Minibinder design against an SRPBCC domain-containing protein

The site on this SRPBCC domain-containing protein posed a problem of mixed chemistry: a binder had to cover aromatic and aliphatic side chains on helices, strands and loops while accommodating the arginines among them. All structures were computed, as was every verdict on whether a mutation helped, hurt or left binding unchanged.

Target sequence: MKTVRTEITIHAPAEKIWNILMDFEQYPYWNPFIKKISGEKKQHGKLEAFIQPEGQSGMRFRPTIQKYEPNREFQWLGNLWFSGIFDGRHSFKLIPLENGSTLFIHAEQFTGLLVTPLWRMLYAPTLKGFESMNVALKQRAETL

Starting binder sequence: EDEESFFLAFFDIENLTKDELREAIKIVFLPIDSYKKNGKESSPSYKFAIELAERLFKRYQELQ

Predicted starting complex, target first:
């Protein structure tokens, strides 16, 4: 199992950040990493997401929501071909802080046989994409 | 169907080592063999697996 995990403090309440994260139709206008996303916003809901790292063609996933906890956690799981080849568990977590700010945790767990031989090429683009999204999310939440 | 396009864009096959390429080729044949056994050779996912295997193998041979 290989993991990419980032954190950023956002000076906004968790509910405000959650509403931005759930407004899927607006993603193309602010999100530099997840260019499009649609689907049913509930546990076991099906999503379609288009992820495009800077400088290249994008990736389309049809993951299933694993956790849907309003204002707290949103997690999905996707695979390529079938489970066990190349699987990604993507998560957003929101932790309220005492000063009215929120800690945003953005992570991916990669599993499957194909992850090992490709890991050197996966890590840096994924990390860069997460950090770009985190900054964009922070800017949007703090100016709306 | 659009699953195959994202994989080619995200992975820089040119920078994989010979060992990484060999392992990736072996693993990509798992879905290839499964799709063949189940009569799904016309699916976009099968065609992508074949294309990916061909690209990995071409690069593997270039490294000798």
């Amino acid at each position: 199992m290989k993991t990419v995990r980032t954190e950023i403090t956002i000076h906004a309440p968790a509910e405000k950040i959650w509403n931005i994260l759930m407004d899927f139709e607006q993603y193309p206008y602010w999100n530099p990493f997840i260019k499009k996303i649609s689907g049913e916003k509930k546990q076991h809901g099906k999503l379609e997401a288009f992820i495009q790292p800077e400088g290249q063609s994008g990736m389309r996933f049809r993951p299933t929501i694993q956790k849907y906890e309003p204002n707290r956690e949103f997690q999905w799981l996707g695979n390529l071909w079938f489970s066990g080849i190349f699987d990604g568990r993507h998560s957003f977590k929101l932790i309220p802080l005492e000063n009215g700010s929120t800690l945003f945790i953005h992570a991916e767990q990669f599993t499957g046989l194909l992850v090992t031989p490709l890991w050197r090429m996966l890590y840096a683009p994924t990390l860069k994409g997460f950090e770009s999204m985190n900054v964009a999310l922070k800017q949007r939440a703090e100016t709306l | 169907e659009d699953e195959e396009s994202f994989f080619l864009a995200f992975f820089d096959i040119e920078n994989l080592t010979k060992d990484e390429l060999r392992e990736a080729i072996k693993i990509v044949f798992l879905p290839i063999d499964s799709y063949k056994k189940n009569g799904k050779e016309s699916s976009p996912s099968y065609k992508f697996a074949i294309e990916l295997a061909e690209r990995l193998f071409k690069r593997y041979q270039e490294l000798q």

The 64-residue binder met the target with an N-terminal loop and two helices. Each design mutated the incumbent, the best binder so far, and was compared with it.

1. Glu20→Gln/Glu23→Phe/Tyr35→Phe. Both glutamates lay against target Pro117, Glu20 also formed a salt bridge with target Arg120, and Tyr35 rested on target Trp81. The design scored far below the incumbent. No reliable pose emerged; losing the charge pair was one possible cause.

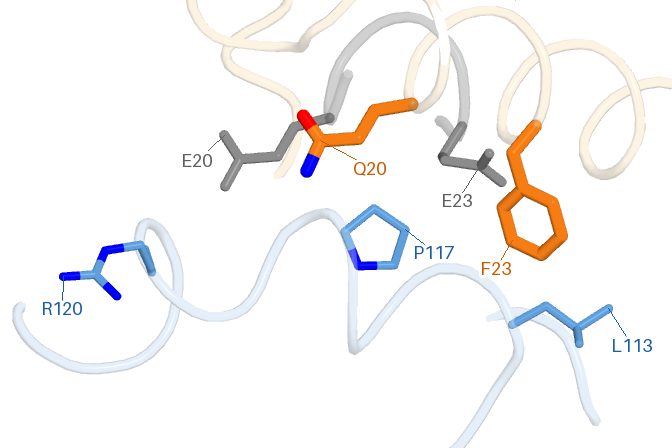
Glu20→Gln/Glu23→Phe near target Leu113, Pro117 and Arg120, with old side chains gray, new ones orange and target residues blue. The close-ups each come from a single predicted structure, whose polar contacts are dashed; the text follows the consensus of the predictions, so the two can differ.

2. Phe7→Tyr/Glu20→Asp. Phe7 touched target Leu80, and Glu20 paired with target Arg120. The result was about level with the incumbent, which stayed. Tyr7 only grazed target Gly58, but Asp20 kept the salt bridge, suggesting that a shorter acid could serve.

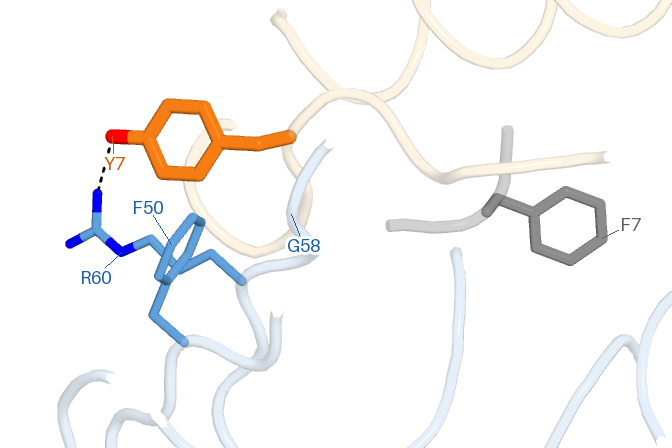
Phe7→Tyr near target Phe50, Gly58 and Arg60, with the old binder laid onto the new pose.

3. Phe11→Tyr/Asp12→Ser/Ser34→Arg. Phe11 contacted target Phe86, Leu118 and Leu122, Asp12 lay on target Met121, and Ser34 brushed target Phe82. This design scored above the incumbent and replaced it. Tyr11 packed against target Met121, Leu122 and Pro125 and hydrogen-bonded to Thr126. Arg34 leaned on target Phe82, while Ser12 made little contact. The new hydroxyl and the longer arginine may both have helped.

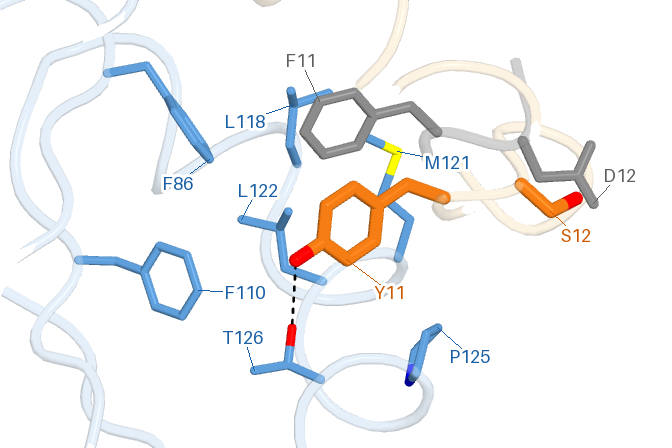
Phe11→Tyr/Asp12→Ser near target Met121, Leu122, Pro125 and Thr126.

4. Glu3→Asn/Phe7→Tyr/Tyr35→Phe. Glu3 touched target Met59 and Arg60, Phe7 sat among target Leu80, Phe86, Leu118 and Met121, and Tyr35 met target Trp81. The design roughly tied and was not kept. In a shifted pose, Asn3 made a backbone hydrogen bond to target Arg62, Phe35 added target Phe82, and Tyr7 only skimmed target Met59. Gains and losses apparently balanced.

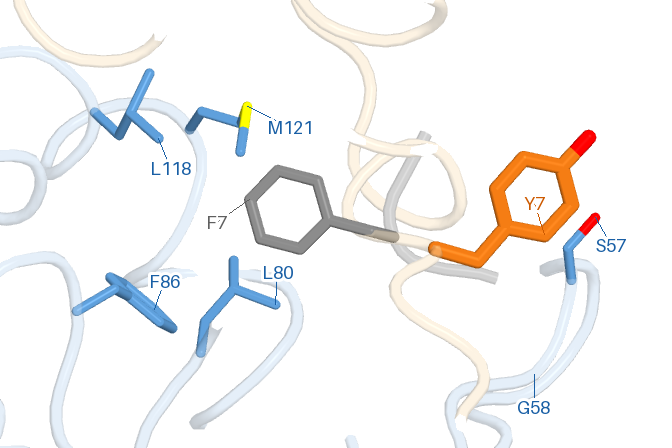
Phe7→Tyr near target Leu80, Phe86, Leu118 and Met121.

5. Phe7→Tyr/Phe10→Gly. Phe7 occupied the same hydrophobic patch, and Phe10 lay on target Pro53 and Pro125. Scoring above the incumbent, the pair was carried forward. The pose shifted: Tyr7 settled against target Phe61, Phe86 and Phe110, binder Leu8 reached target Leu80 and Phe86, and binder Glu4 paired with target Arg60. Gly10 itself made little contact. Tyr7 had brought no gain in earlier combinations, so glycine's small size or flexibility may have let the loop reseat.

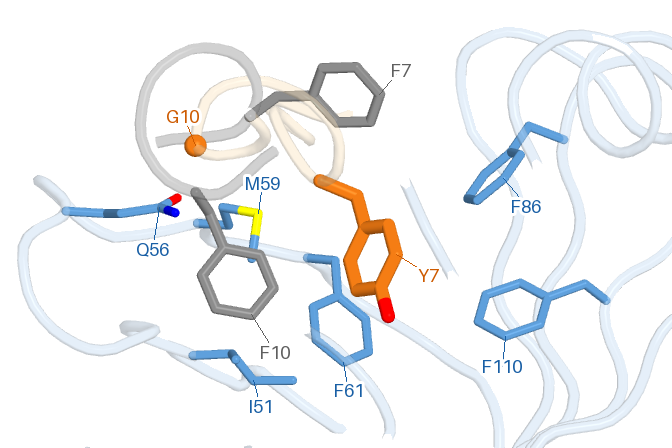
Phe7→Tyr/Phe10→Gly near target Met59, Phe61, Phe86 and Phe110, with the old binder laid onto the new pose.

6. Glu3→Asn/Ser5→Thr/Tyr35→Phe. Glu3 touched target Arg62, Ser5 brushed target Arg60, Phe61 and Leu80, and Tyr35 lay on target Trp81. No real difference emerged, and the incumbent remained. Thr5 packed against target Phe61 and Phe35 added target Phe82, but binder Tyr7 lost target Phe110. The hydroxyl at position 35 seemed dispensable.

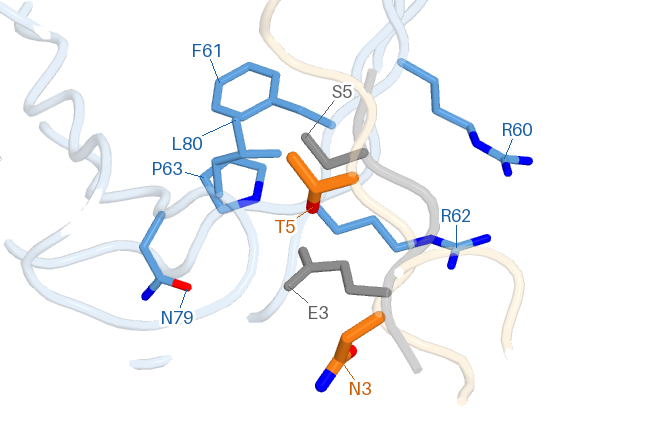
Glu3→Asn/Ser5→Thr near target Arg60, Phe61, Arg62 and Leu80.

7. Glu20→Asp/Glu51→Lys. Glu20 paired with target Arg120, while binder Glu51, in the second helix, had no lasting target contact. The design fell far below the incumbent. Asp20 kept the bridge and Lys51 stayed clear of the target, yet binder Glu4 lost its salt bridge and binder Tyr7 left target Phe86 and Phe110. The charge reversal may have acted indirectly; the mutated residues' contacts offered no explanation.

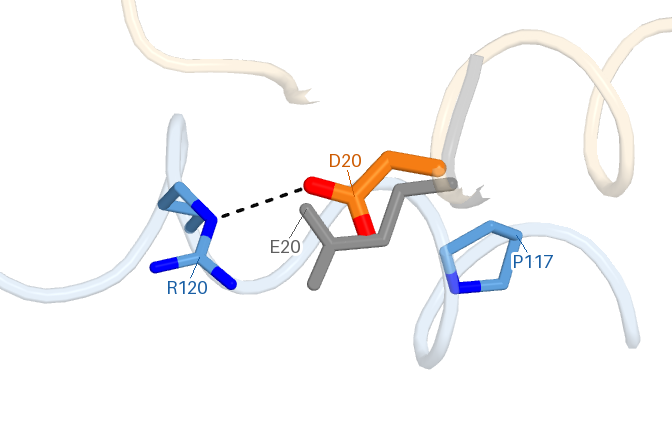
Glu20→Asp beside target Pro117 and Arg120.

8. Glu4→Asp/Leu8→Ala/Leu30→Trp. Glu4 paired with target Arg60, Leu8 nestled among target Leu80, Phe86 and Leu118, and Leu30 touched target Ile85. The combination scored well below the incumbent. The pose moved, Asp4 and Ala8 made no steady contact, and Trp30 met target Leu113. Alanine was probably too small to replace the leucine, though it was not tested alone.

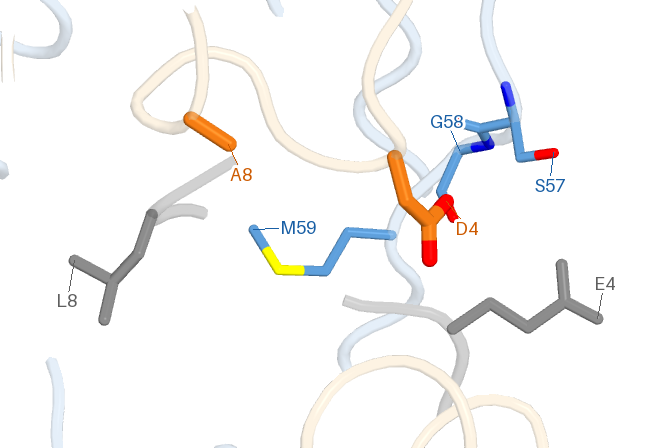
Glu4→Asp/Leu8→Ala with target Ser57, Gly58 and Met59, the old binder laid onto the new pose.

9. Gly10→Ser/Leu30→Lys. Gly10 grazed target Gln56 and Met59, and Leu30 rested on target Ile85. This design landed far below the incumbent. Lys30 touched target Ile85 and Leu113, and Ser10 made little contact, but binder Glu4 lost target Arg60 and binder Tyr7 lost target Phe86 and Phe110. Serine may have constrained the loop, or a charge may have suited the nonpolar patch poorly.

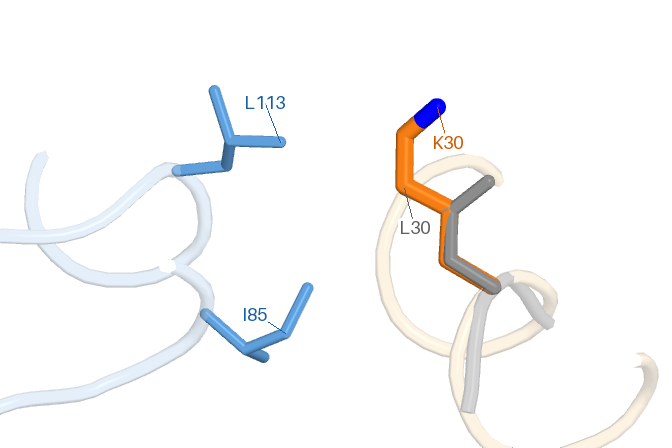
Leu30→Lys beside target Ile85 and Leu113.

10. Glu4→Ser/Leu30→Ile/Ser45→Glu. Glu4 paired with target Arg60, Leu30 touched target Ile85, and Ser45 made a backbone hydrogen bond to target Trp81. The design about matched the incumbent without displacing it. Ser4 lost contact, Ile30 added target Phe82, and Glu45 kept the backbone bond, which needs no particular side chain. The Glu4 salt bridge thus appeared expendable in this combination.

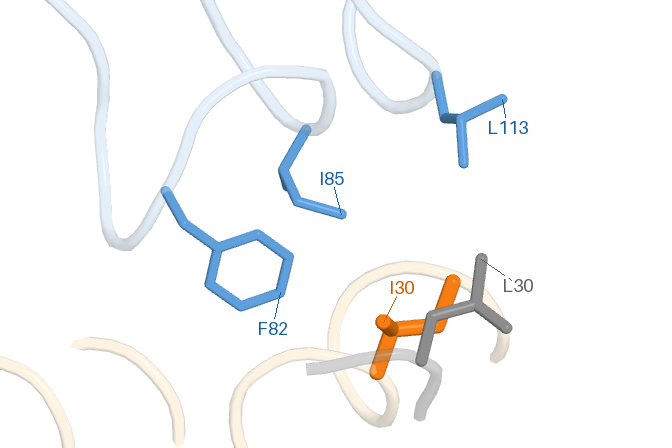
Leu30→Ile near target Phe82, Ile85 and Leu113.

11. Phe6→Leu/Asn15→Leu/Arg34→Glu. Phe6 hydrogen-bonded to target Arg60 backbone to backbone, Asn15 had a backbone bond to target Arg120, and Arg34 lay on target Phe82. The design scored below the incumbent. Leu15 and Glu34 kept those contacts, but Leu6 only brushed target Met59 and Arg60. Weaker pairing with the target strand may have contributed, as may an acid facing an aromatic ring.

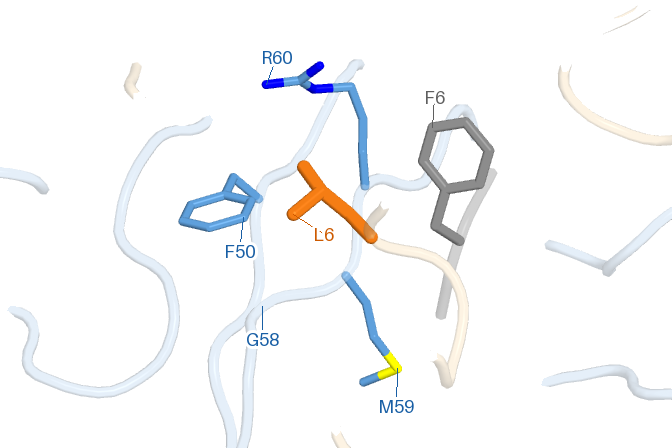
Phe6→Leu near target Gly58, Met59 and Arg60.

12. Gly10→Ser/Leu16→Trp. Gly10 lightly touched target Gln56 and Met59, and Leu16 packed against target Leu118 and Met121. The score dropped far below the incumbent's. Trp16 kept both partners, but binder Glu4 and Tyr7 lost the same contacts as in design 9. That pointed toward the shared Ser10, without clearing the bulky tryptophan.

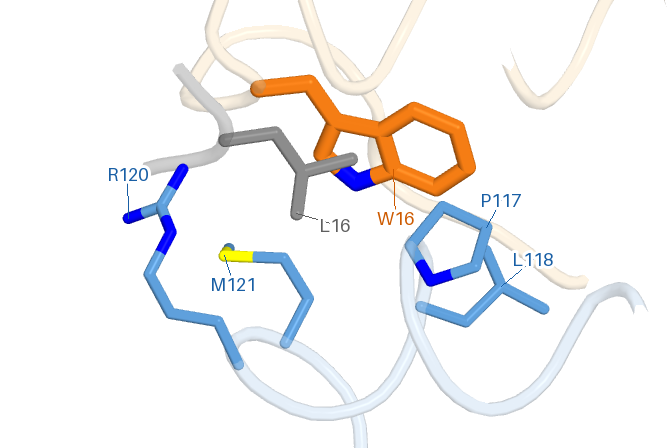
Leu16→Trp near target Pro117, Leu118 and Met121.

13. Ile27→Phe/Tyr35→Arg. Ile27 lay against target Leu113 and Leu114, and Tyr35 against target Trp81. The pair came in far below the incumbent. With no dependable pose, crowding at position 27 and loss of the ring at 35 remained only possibilities.

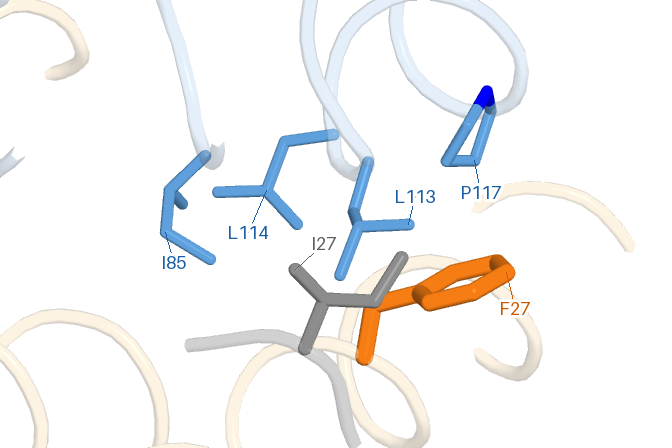
Ile27→Phe near target Ile85, Leu113, Leu114 and Pro117.

14. Leu16→Phe/Glu20→Asn. Leu16 contacted target Leu118 and Met121, and Glu20 paired with target Arg120. The design scored a long way below the incumbent. Its placement was uncertain. Like design 1 it removed the acid at 20, and like design 12 it enlarged residue 16; either could have mattered.

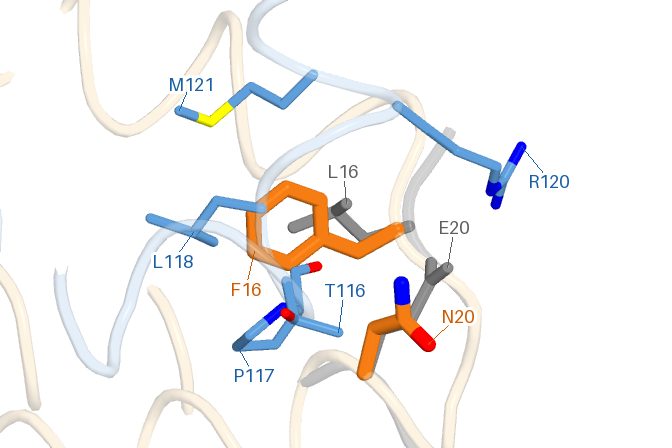
Leu16→Phe/Glu20→Asn near target Leu118, Arg120 and Met121, with the variant laid onto the earlier pose.

15. Glu3→Gln/Gly10→Thr/Ser12→Tyr. Glu3 touched target Arg62, Gly10 skimmed target Gln56 and Met59, and Ser12 brushed target Met121. The outcome was far below the incumbent. No convincing pose was found. The loss fitted a preference for glycine at 10, although the larger Tyr12 could also have interfered.

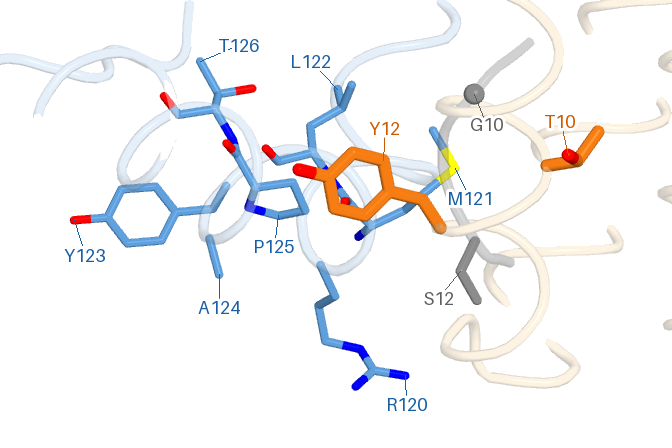
Gly10→Thr/Ser12→Tyr near target Met121, Leu122 and Pro125, with the variant laid onto the earlier pose.

16. Tyr11→His/Phe48→Asp. Tyr11 packed against target Met59, Met121, Leu122 and Pro125 and bonded to Thr126, while Phe48 covered target Leu80 and Trp81. This design scored far below the incumbent. His11 merely grazed target Ser57, Asp48 scarcely reached target Trp81, and binder Tyr7 and Leu8 left target Phe86. Smaller, more polar side chains probably suited these greasy surfaces poorly.

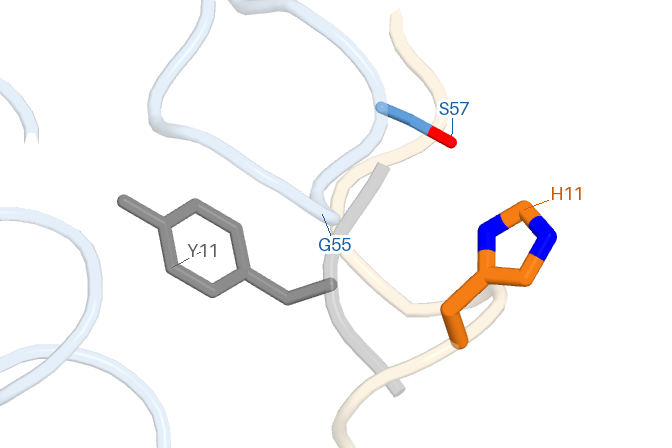
Tyr11→His with target Gly55 and Ser57, the old binder laid onto the new pose.

17. Glu3→Asn/Glu20→Asp/Leu52→Phe. Glu3 touched target Arg62, Glu20 paired with target Arg120, and binder Leu52 met target Trp81. The design scored above the incumbent and succeeded it. Asn3 hydrogen-bonded to the backbone of target Asn79, Asp20 kept the salt bridge, and Phe52 spanned target Trp81 and Leu118. Binder Glu4 and Ser5 gained polar contacts with target Arg60 and Arg62. Wider hydrophobic cover and a better-secured N-terminus were plausible reasons, but no mutation was isolated.

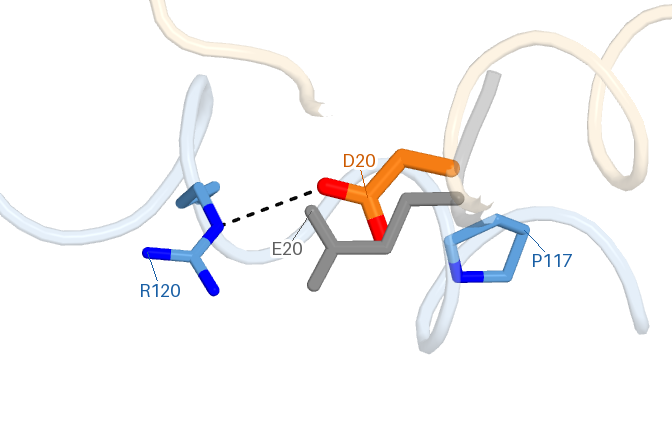
Glu20→Asp next to target Pro117 and Arg120.

Design 17, which inherited the mutations of designs 3 and 5, was the best overall. It scored far above the starting binder and had a confidently predicted interface.

Final binder sequence: EDNESFYLAGYSIENLTKDDLREAIKIVFLPIDRYKKNGKESSPSYKFAIEFAERLFKRYQELQ

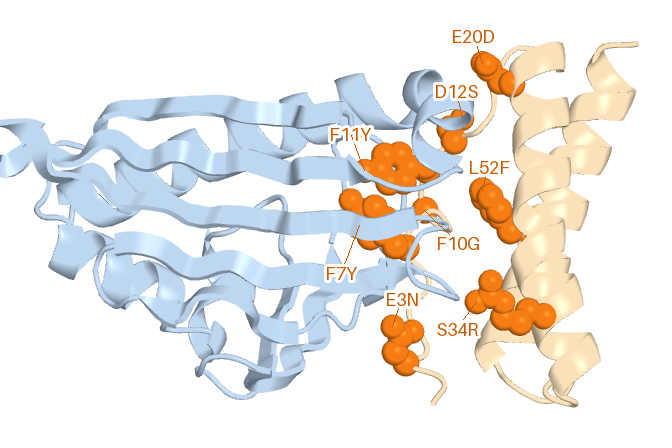
The final complex, with the target pale blue, the binder pale orange and side chains that differ from the start as orange spheres.

The predictions favored a binder loop that followed the target backbone around Ser57 to Arg62 and presented hydrophobic side chains: Tyr7 toward target Phe61, Phe86 and Phe110, Leu8 toward target Leu80 and Leu118, and Tyr11 toward target Leu122, its hydroxyl reaching Thr126. They also favored glycine at binder position 10, an acid at 20 facing target Arg120, aliphatic residues at 16, 27 and 30, and aromatic rings at 35, 48 and 52 around target Trp81.

Changes to avoid, all inferred from combined mutations, were replacing Gly10, neutralizing position 20, shrinking Leu8, making 11 or 48 smaller and more polar, enlarging 16 or 27, and placing a positive charge at 30, 35 or 51.